Edits to a nanobody modelled against a Streptomyces nitroreductase/quinone reductase family protein

The target was a Streptomyces protein of the nitroreductase/quinone reductase family, possibly a single domain of it: MLLTYTGRKSGRRITIPVGYFDWEPGTVLASTFAHSTWIPNLRTGPTGRLRIRGRDYEAVPTVIEDHTAITELLGVFADRKSPREAKMVGLPGDRKPTPEELHEAGAPRRFVLFQLQT

The starting nanobody, numbered sequentially along its chain, was: EVQLVESGGGVVQPGGSLRLSCVASRILSRIKAMAWYRQTPGNQRDWLATILSGGSKIYADSVKGRFTVSRDNAKNTVYLQMNSLRPEDTALYYCRDSTRGYWGQGTLVTVSS

Co-folded model of the target and the binder:
């Protein structure tokens, strides 16, 4: 997906590719790392613009940075997603991850839940 | 298959409180994610909150600080405590098994003076 946001310092519109997954109806879940520079820009703006499968959306972000919540979300993810998608977030694709594997995969990560506006 | 039954909806004045319940037909502790949604006529369902099996909670900014999601595994029940209710909170409220994608039938909340 393409994320367009306004840079805090420059005021310019910035478009980046972001890995995402379908999640709850009306939402998408972006997985990124704790050091990602675009997350702070979402905290200062009310919305982001997403381009998903050729369609544009305004979207309200919810940043998920609590490590316990991230670890639990990865557990839900591992039950729902393909082996390929599991590997994209640092999980084994061919078996159920252990609690320790979920914890370790979650430690460097952040999630952003985007609620798509209609 | 999971069957979900919401209850506790009703009419309440602005500033009031209401607690919604969602009873699950399967052992709730085995459902990794449960969510609350609401819907007004002519609009899509809006996500409000998620509770994970380990107890972690995630809220939409529009309800954070006013709504609290909780669970009681012994009763197979998820709750939505709604405080400081506003007329714009008037909606049909749904619970959802976010792991398997099942929906309840909804319970109506009306906030009116």
């Amino acid at each position: 997906m393409l994320l367009t946001y306004t840079g805090r310092k420059s005021g310019r519109r910035i478009t980046i590719p972001v890995g995402y997954f379908d999640w709850e109806p009306g939402t998408v879940l972006a997985s990124t790392f704790a050091h990602s520079t675009w997350i702070p820009n979402l905290r200062t703006g009310p919305t982001g613009r997403l381009r998903i499968r050729g369609r544009d959306y305004e979207a309200v972000p919810t940043v998920i940075e609590d490590h316990t919540a991230i670890t639990e979300l990865l557990g839900v993810f591992a039950d729902r997603k393909s082996p390929r998608e599991a590997k994209m977030v640092g999980l084994p694709g061919d078996r159920k991850p252990t609690p320790e594997e979920l914890h370790e995969a979650g430690a460097p990560r952040r999630f952003v839940l985007f609620q798509l506006q209609t | 298959e999971v069957q979900l039954v919401e209850s506790g909806g009703g009419v309440v004045q602005p500033g009031g409180s209401l607690r919604l319940s969602c009873v699950a037909s399967r052992i709730l502790s085995r459902i990794k994610a449960m969510a609350w949604y609401r819907q007004t006529p002519g609009n899509q369902r809006d996500w409000l909150a998620t509770i994970l099996s380990g107890g972690s909670k995630i809220y939409a900014d529009s309800v954070k600080g006013r709504f609290t999601v909780s669970r009681d595994n012994a009763k197979n029940t998820v709750y939505l405590q709604m405080n400081s209710l506003r007329p714009e909170d008037t909606a049909l409220y749904y619970c959802r098994d976010s792991t398997r994608g099942y929906w309840g039938q909804g319970t109506l909340v009306t906030v009116s003076s």

All structures and effects on binding described here were inferred by computation, and none was observed experimentally.

The first mutant combined p.Gly54Asn and p.Gly55Ser in CDR2 and ranked lower than its parent, the starting design. The backbone of Gly54 had hydrogen-bonded to Glu72 on a target helix, whereas Asn54 rested against Glu72 and bonded to the backbone of target Thr68. Ser55 made no lasting contact. Binder Ser53 gained a hydrogen bond to Glu72 while Ser56 lost one, a rearrangement that apparently suited the helix less well.

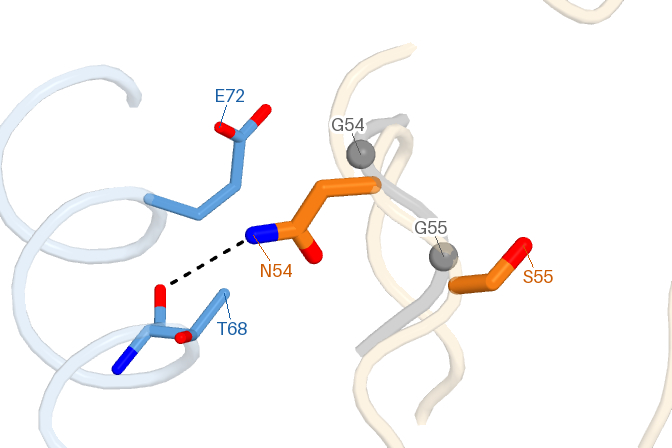
The p.Gly54Asn and p.Gly55Ser edits beside target Thr68 and Glu72, with old side chains in gray, new ones in orange and target residues in blue. These views use one predicted model apiece and draw its polar contacts as dashes; only those that persist from model to model count as bonds in the text.

With p.Ser56Gly and p.Ile58Glu, the mutant was strongly disfavored by the calculation. In the parent, Ser56 touched target Ala69 and hydrogen-bonded to Glu72, while Ile58, also in CDR2, lay against target Ile64 and Leu73. The mutant could not be placed reliably. Removing a hydroxyl and bringing a charge to a hydrophobic patch were both plausible causes.

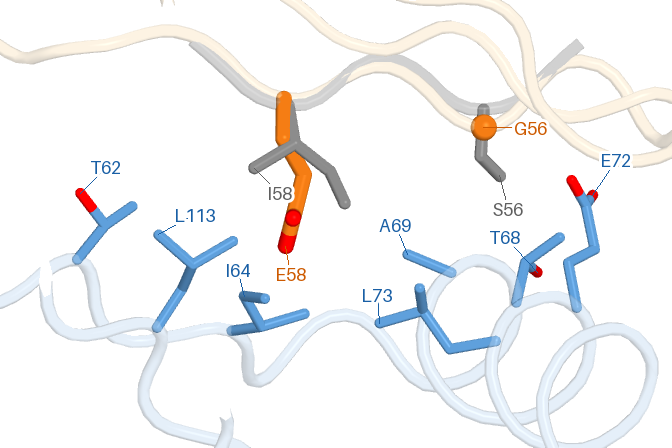
The p.Ser56Gly and p.Ile58Glu edits, overlaid on the parent's pose, near target Ile64, Ala69, Glu72 and Leu73.

The single edit p.Gly54Thr was expected to reduce affinity. Thr54 kept the backbone hydrogen bond to target Glu72 and added both packing and a further hydrogen bond, so the contacts did not explain the loss. Glycine can adopt backbone angles that are costly for other residues, and the CDR2 turn may have depended on that freedom.

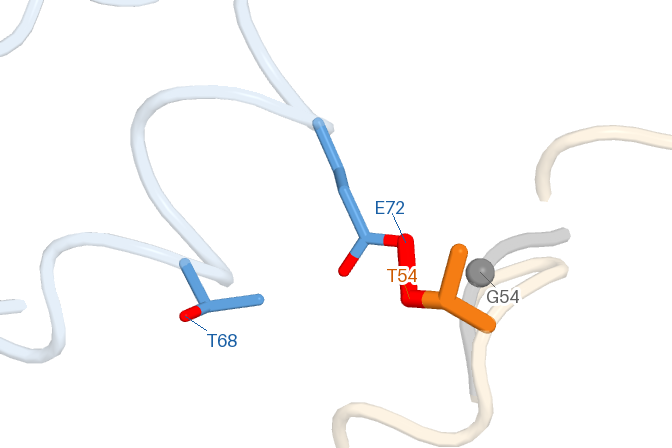
The p.Gly54Thr edit beside target Thr68 and Glu72.

Pairing p.Ile58Thr with p.Tyr59Lys made the modelled interface deteriorate sharply, and no dependable pose emerged. Binder Tyr59 had only grazed target Thr62, whereas Ile58 had covered target Ile64 and Leu73. A smaller, polar threonine would shield these hydrophobic residues poorly, although the lysine may also have contributed.

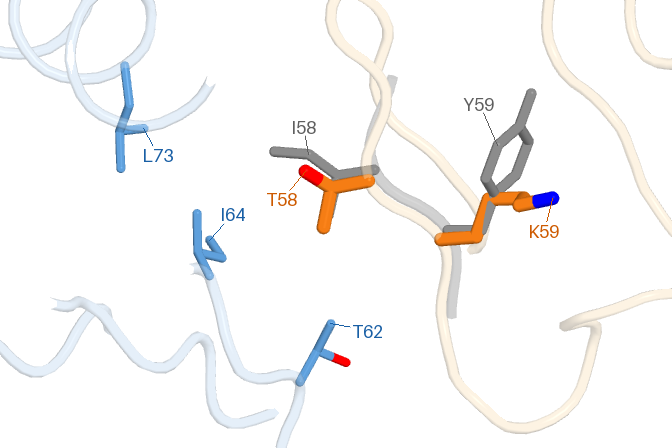
The p.Ile58Thr and p.Tyr59Lys edits near target Thr62, Ile64 and Leu73.

In CDR3, p.Arg96Tyr was favored by the calculation. Arg96 had formed a salt bridge with target Glu24 and leaned on the adjacent loop residue, Pro25. Tyr96 gave up the salt bridge but kept the proline contact, and the binder's framework Tyr37 now packed there too. Aromatic rings stack well against proline, which probably outweighed the lost charge pair. This mutant became the parent.

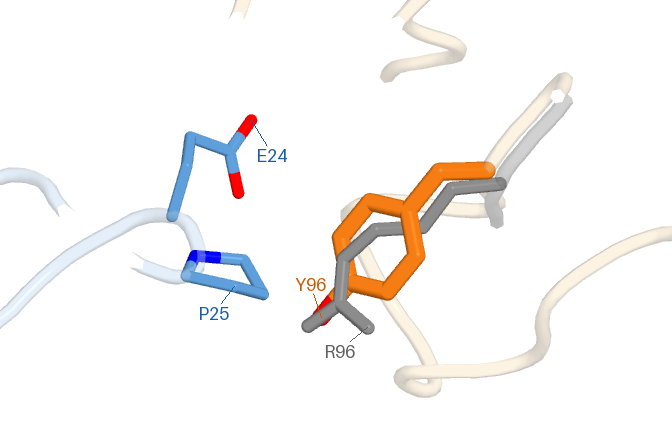
The p.Arg96Tyr edit beside target Glu24 and Pro25.

The mutant carrying p.Ser56Asp ranked below the new parent. Asp56 packed against target Thr68, Ala69 and Glu72 and retained a backbone bond to Glu72, but it lost the serine's side-chain bond and sat near the negative charges of target Asp66 and Glu72. Repulsion was a likely cost. Elsewhere, binder Lys32 slipped off target Gly75 and Val76, while framework Gln44 gained a bond to target Thr118.

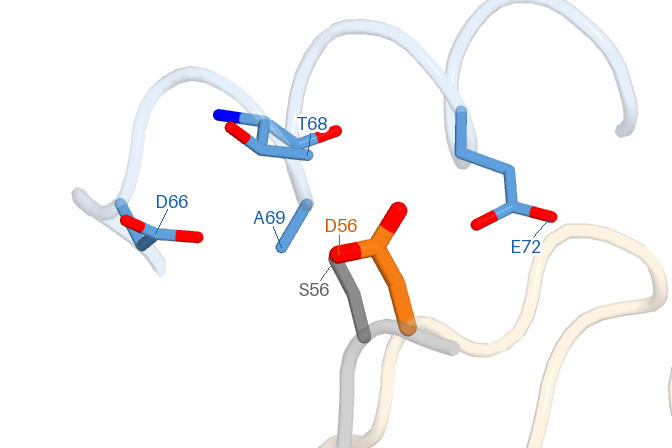
The p.Ser56Asp edit among target Asp66, Thr68, Ala69 and Glu72.

Affinity was predicted to fall when p.Gly54His and p.Ser98His were made together. His54 touched target Glu72 without the glycine's backbone bond. In CDR3, Ser98 had hydrogen-bonded to target Glu24 and, through its backbone, to Arg80. His98 packed against both and against target Trp23, and bonded to Arg80, but no longer to Glu24. The binder's CDR1 also lost contact with target Gly75 and Val76. Either bulky ring may have disturbed the fit.

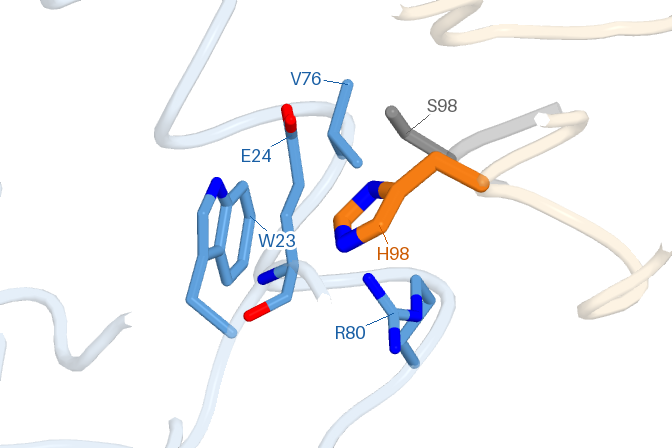
The p.Ser98His edit among target Trp23, Glu24, Val76 and Arg80.

A mutant with p.Ser53Arg and p.Ser56Arg ranked far lower than the parent. Arg53, like the serine before it, hardly reached target Glu72. Arg56 formed a salt bridge with target Asp66, bonded to Thr68 and packed along the helix, but gave up the serine's hydrogen bonds to Glu72. Since neither charge had succeeded at binder position 56, a small hydroxyl side chain seemed the better fit, although Arg53 could have shared in the loss.

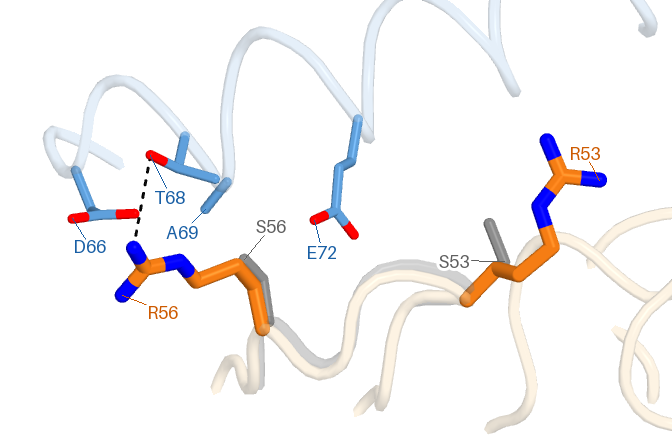
The p.Ser53Arg and p.Ser56Arg edits near target Asp66, Thr68, Ala69 and Glu72.

The calculation heavily disfavored p.Leu52Gly. In the parent, this CDR2 leucine lay against Ala69 and Glu72 of the target helix, and without its side chain no convincing binding arrangement was found. Nonpolar bulk at this position therefore appeared to help seat the loop on the helix.

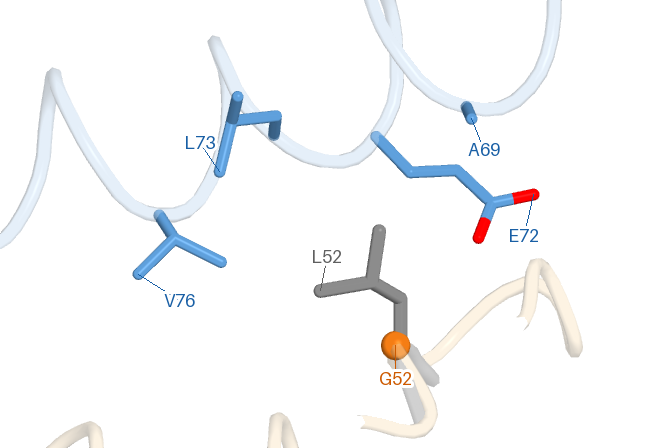
The p.Leu52Gly edit, overlaid on the parent's pose, near target Ala69, Glu72, Leu73 and Val76.

With p.Leu52Phe and p.Thr99Glu, the modelled interface improved. Where the leucine had touched target Ala69 and Glu72, Phe52 spanned Glu72, Leu73 and Val76, plausibly burying more hydrophobic surface. In CDR3, Thr99 had only brushed target Asp79 and Arg80, and Glu99 lay near the like charge of Asp79. Binder Lys32 and Ala33 lost their respective contacts with target Gly75 and Val76. The gain could not be assigned to either edit alone, and both passed into the next parent.

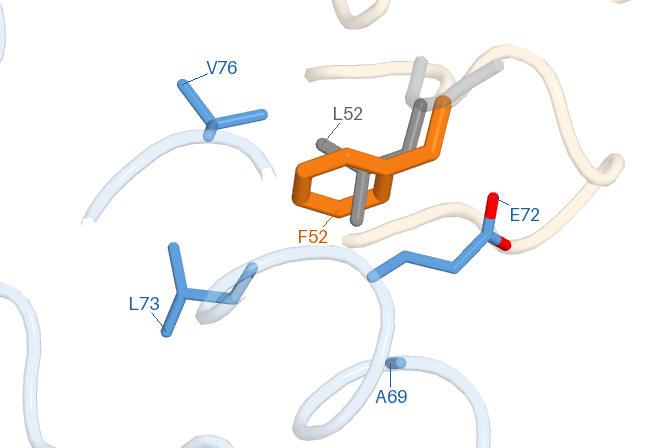
The p.Leu52Phe edit beside target Ala69, Glu72, Leu73 and Val76.

The edit p.Ser53Tyr left the ranking essentially unchanged. Both serine and tyrosine made only marginal contact with target Glu72, suggesting that this CDR2 side chain had little part in the interface. The parent kept its serine.

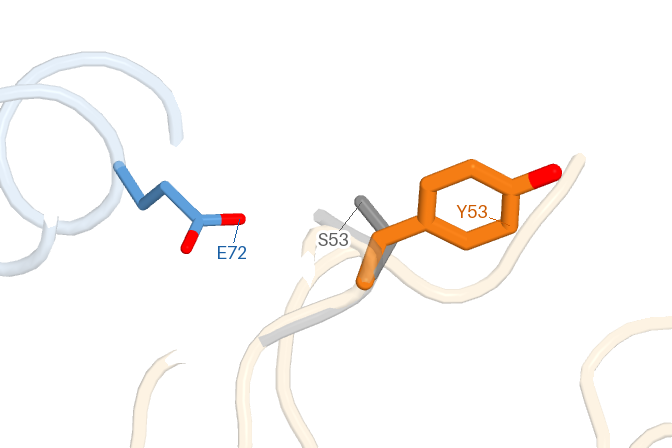
The p.Ser53Tyr edit near target Glu72.

In CDR1, p.Ala33Thr was expected to enhance affinity. Ala33 had scarcely touched target Val76, and Thr33 only skimmed Val76 and Glu24, so direct contacts offered little explanation. Binder Gln44 gained a bond to target Thr118 and Ser56 packed against target Glu72, while binder Lys32 lost its packing and salt bridge with target Asp79. The threonine may have acted by shifting how the nanobody sat, and it was carried forward.

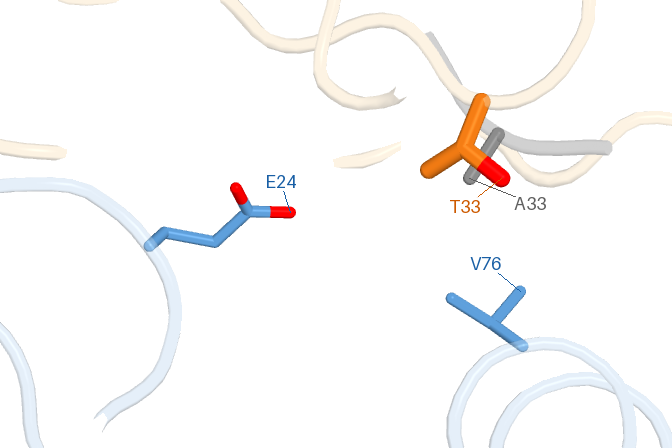
The p.Ala33Thr edit near target Glu24 and Val76.

Combining p.Gly54Asn with p.Glu99Tyr gave a mutant that ranked much lower. In the current parent, Glu99 formed a salt bridge with target Arg80, which Tyr99 exchanged for packing on target Val76 and Asp79 and a hydrogen bond to Asp79. Asn54 touched target Glu72 without the glycine's backbone bond, and binder Ser56 lost its hold on that glutamate. Polar anchors had thus gone from both CDR2 and CDR3, and either loss could have mattered.

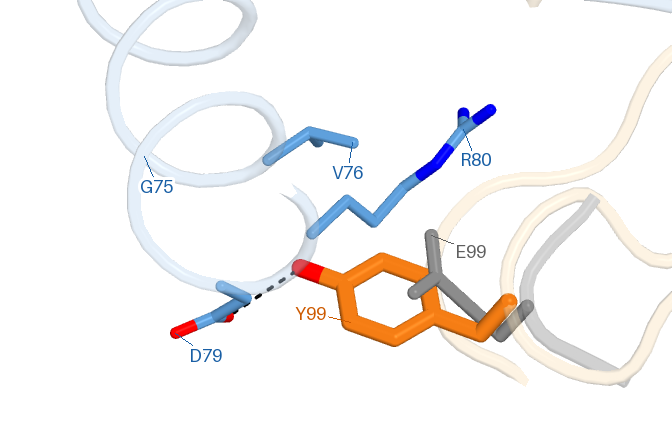
The p.Glu99Tyr edit near target Gly75, Val76, Asp79 and Arg80.

The modelled interface deteriorated severely with p.Phe52Tyr and p.Tyr96Asp, leaving no trustworthy pose. Phe52 had covered target Glu72, Leu73 and Val76, where an added hydroxyl might be hard to bury. Tyr96 had packed against target Pro25, and aspartate would replace its ring with a negative charge near target Glu24. The two effects could not be separated.

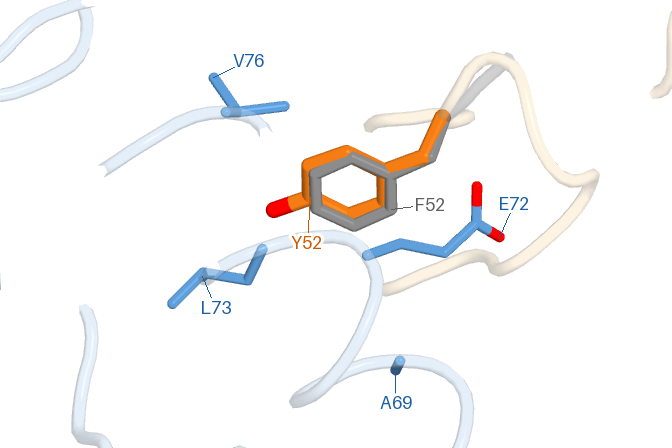
The p.Phe52Tyr edit, overlaid on the parent's pose, near target Ala69, Glu72, Leu73 and Val76.

The pair p.Phe52Leu and p.Glu99Asp was disfavored by the calculation. Leu52 reached target Glu72 and Leu73 but not Val76, while Asp99 preserved the salt bridge with target Arg80. Binder Ser98 traded its backbone bond to Arg80 for a side-chain bond, Ser56 stopped packing on Glu72, and binder Thr50 gained a bond to target Glu24. Reduced coverage of the helix was a plausible cause, though the shorter acid may also have played a part.

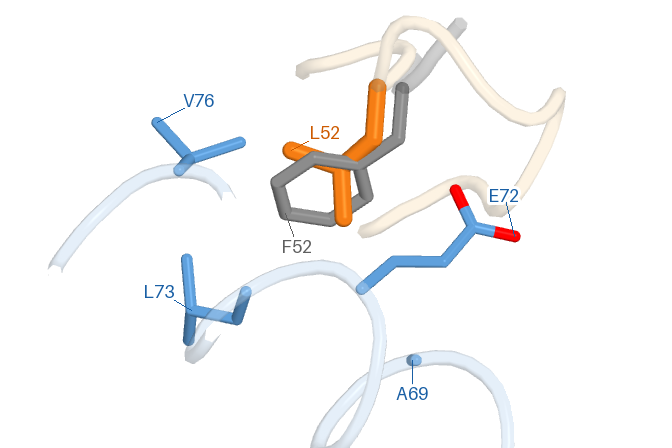
The p.Phe52Leu edit beside target Ala69, Glu72, Leu73 and Val76.

Together, p.Gly54Ser and p.Tyr96Arg were expected to reduce affinity greatly. Ser54 kept the backbone bond to target Glu72 and added side-chain contacts, while Arg96 restored the salt bridge with target Glu24 and still touched Pro25. Binder Lys32 also regained its salt bridge with target Asp79. However, binder Tyr37 no longer packed on Pro25, Phe52 left target Val76, and Ser56 lost its backbone bond to Glu72. The result agreed with the earlier preferences for glycine and tyrosine at the edited positions.

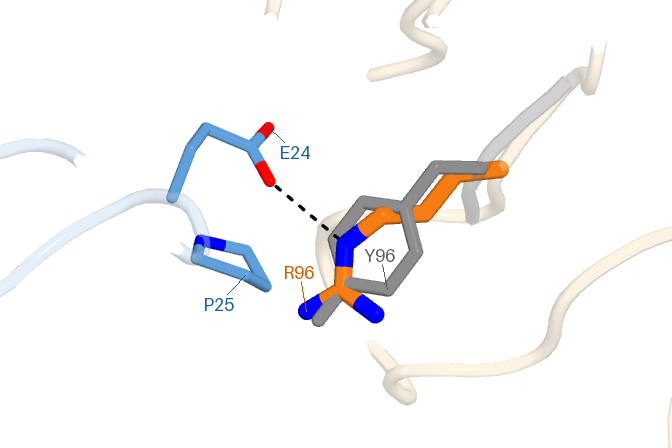
The p.Tyr96Arg edit beside target Glu24 and Pro25.

The best design carried p.Ala33Thr, p.Leu52Phe, p.Arg96Tyr and p.Thr99Glu. It ranked far higher than the starting nanobody, and its interface was predicted with confidence. Its sequence was: EVQLVESGGGVVQPGGSLRLSCVASRILSRIKTMAWYRQTPGNQRDWLATIFSGGSKIYADSVKGRFTVSRDNAKNTVYLQMNSLRPEDTALYYCYDSERGYWGQGTLVTVSS

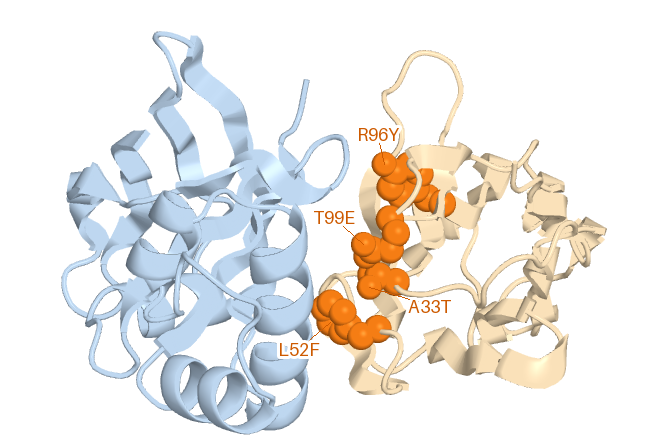
The final complex, with the target in pale blue, the binder in pale orange and the side chains that differ from the start as orange spheres.

Overall, the predictions favored hydrophobic cover from CDR2, with phenylalanine at binder position 52 over target Leu73 and Val76 and isoleucine at 58 against target Ile64. Between them, Gly54 and the small hydroxyl side chain of Ser56 held target Glu72 by hydrogen bonds. Around target Pro25 the calculation preferred aromatic rings, with binder Tyr96 joining framework Tyr37 and Trp103. Binder Ser98 linked target Glu24 and Arg80, and an acidic residue at 99 paired with Arg80, although that edit was never tested alone. Threonine was preferred to alanine at 33, for unclear reasons. The unedited framework Gln44 and Trp47 completed the interface, mainly along the target's C-terminal strand and tail.

The predictions argued against stripping the side chain from binder position 52, adding one at 54, or placing a charge at 56. They also disfavored polar residues at 58 and charged ones at 96, though much of this evidence came from paired edits. New salt bridges or hydrogen bonds were no assurance of a better predicted design when they displaced nonpolar packing or the hold of CDR2 on target Glu72.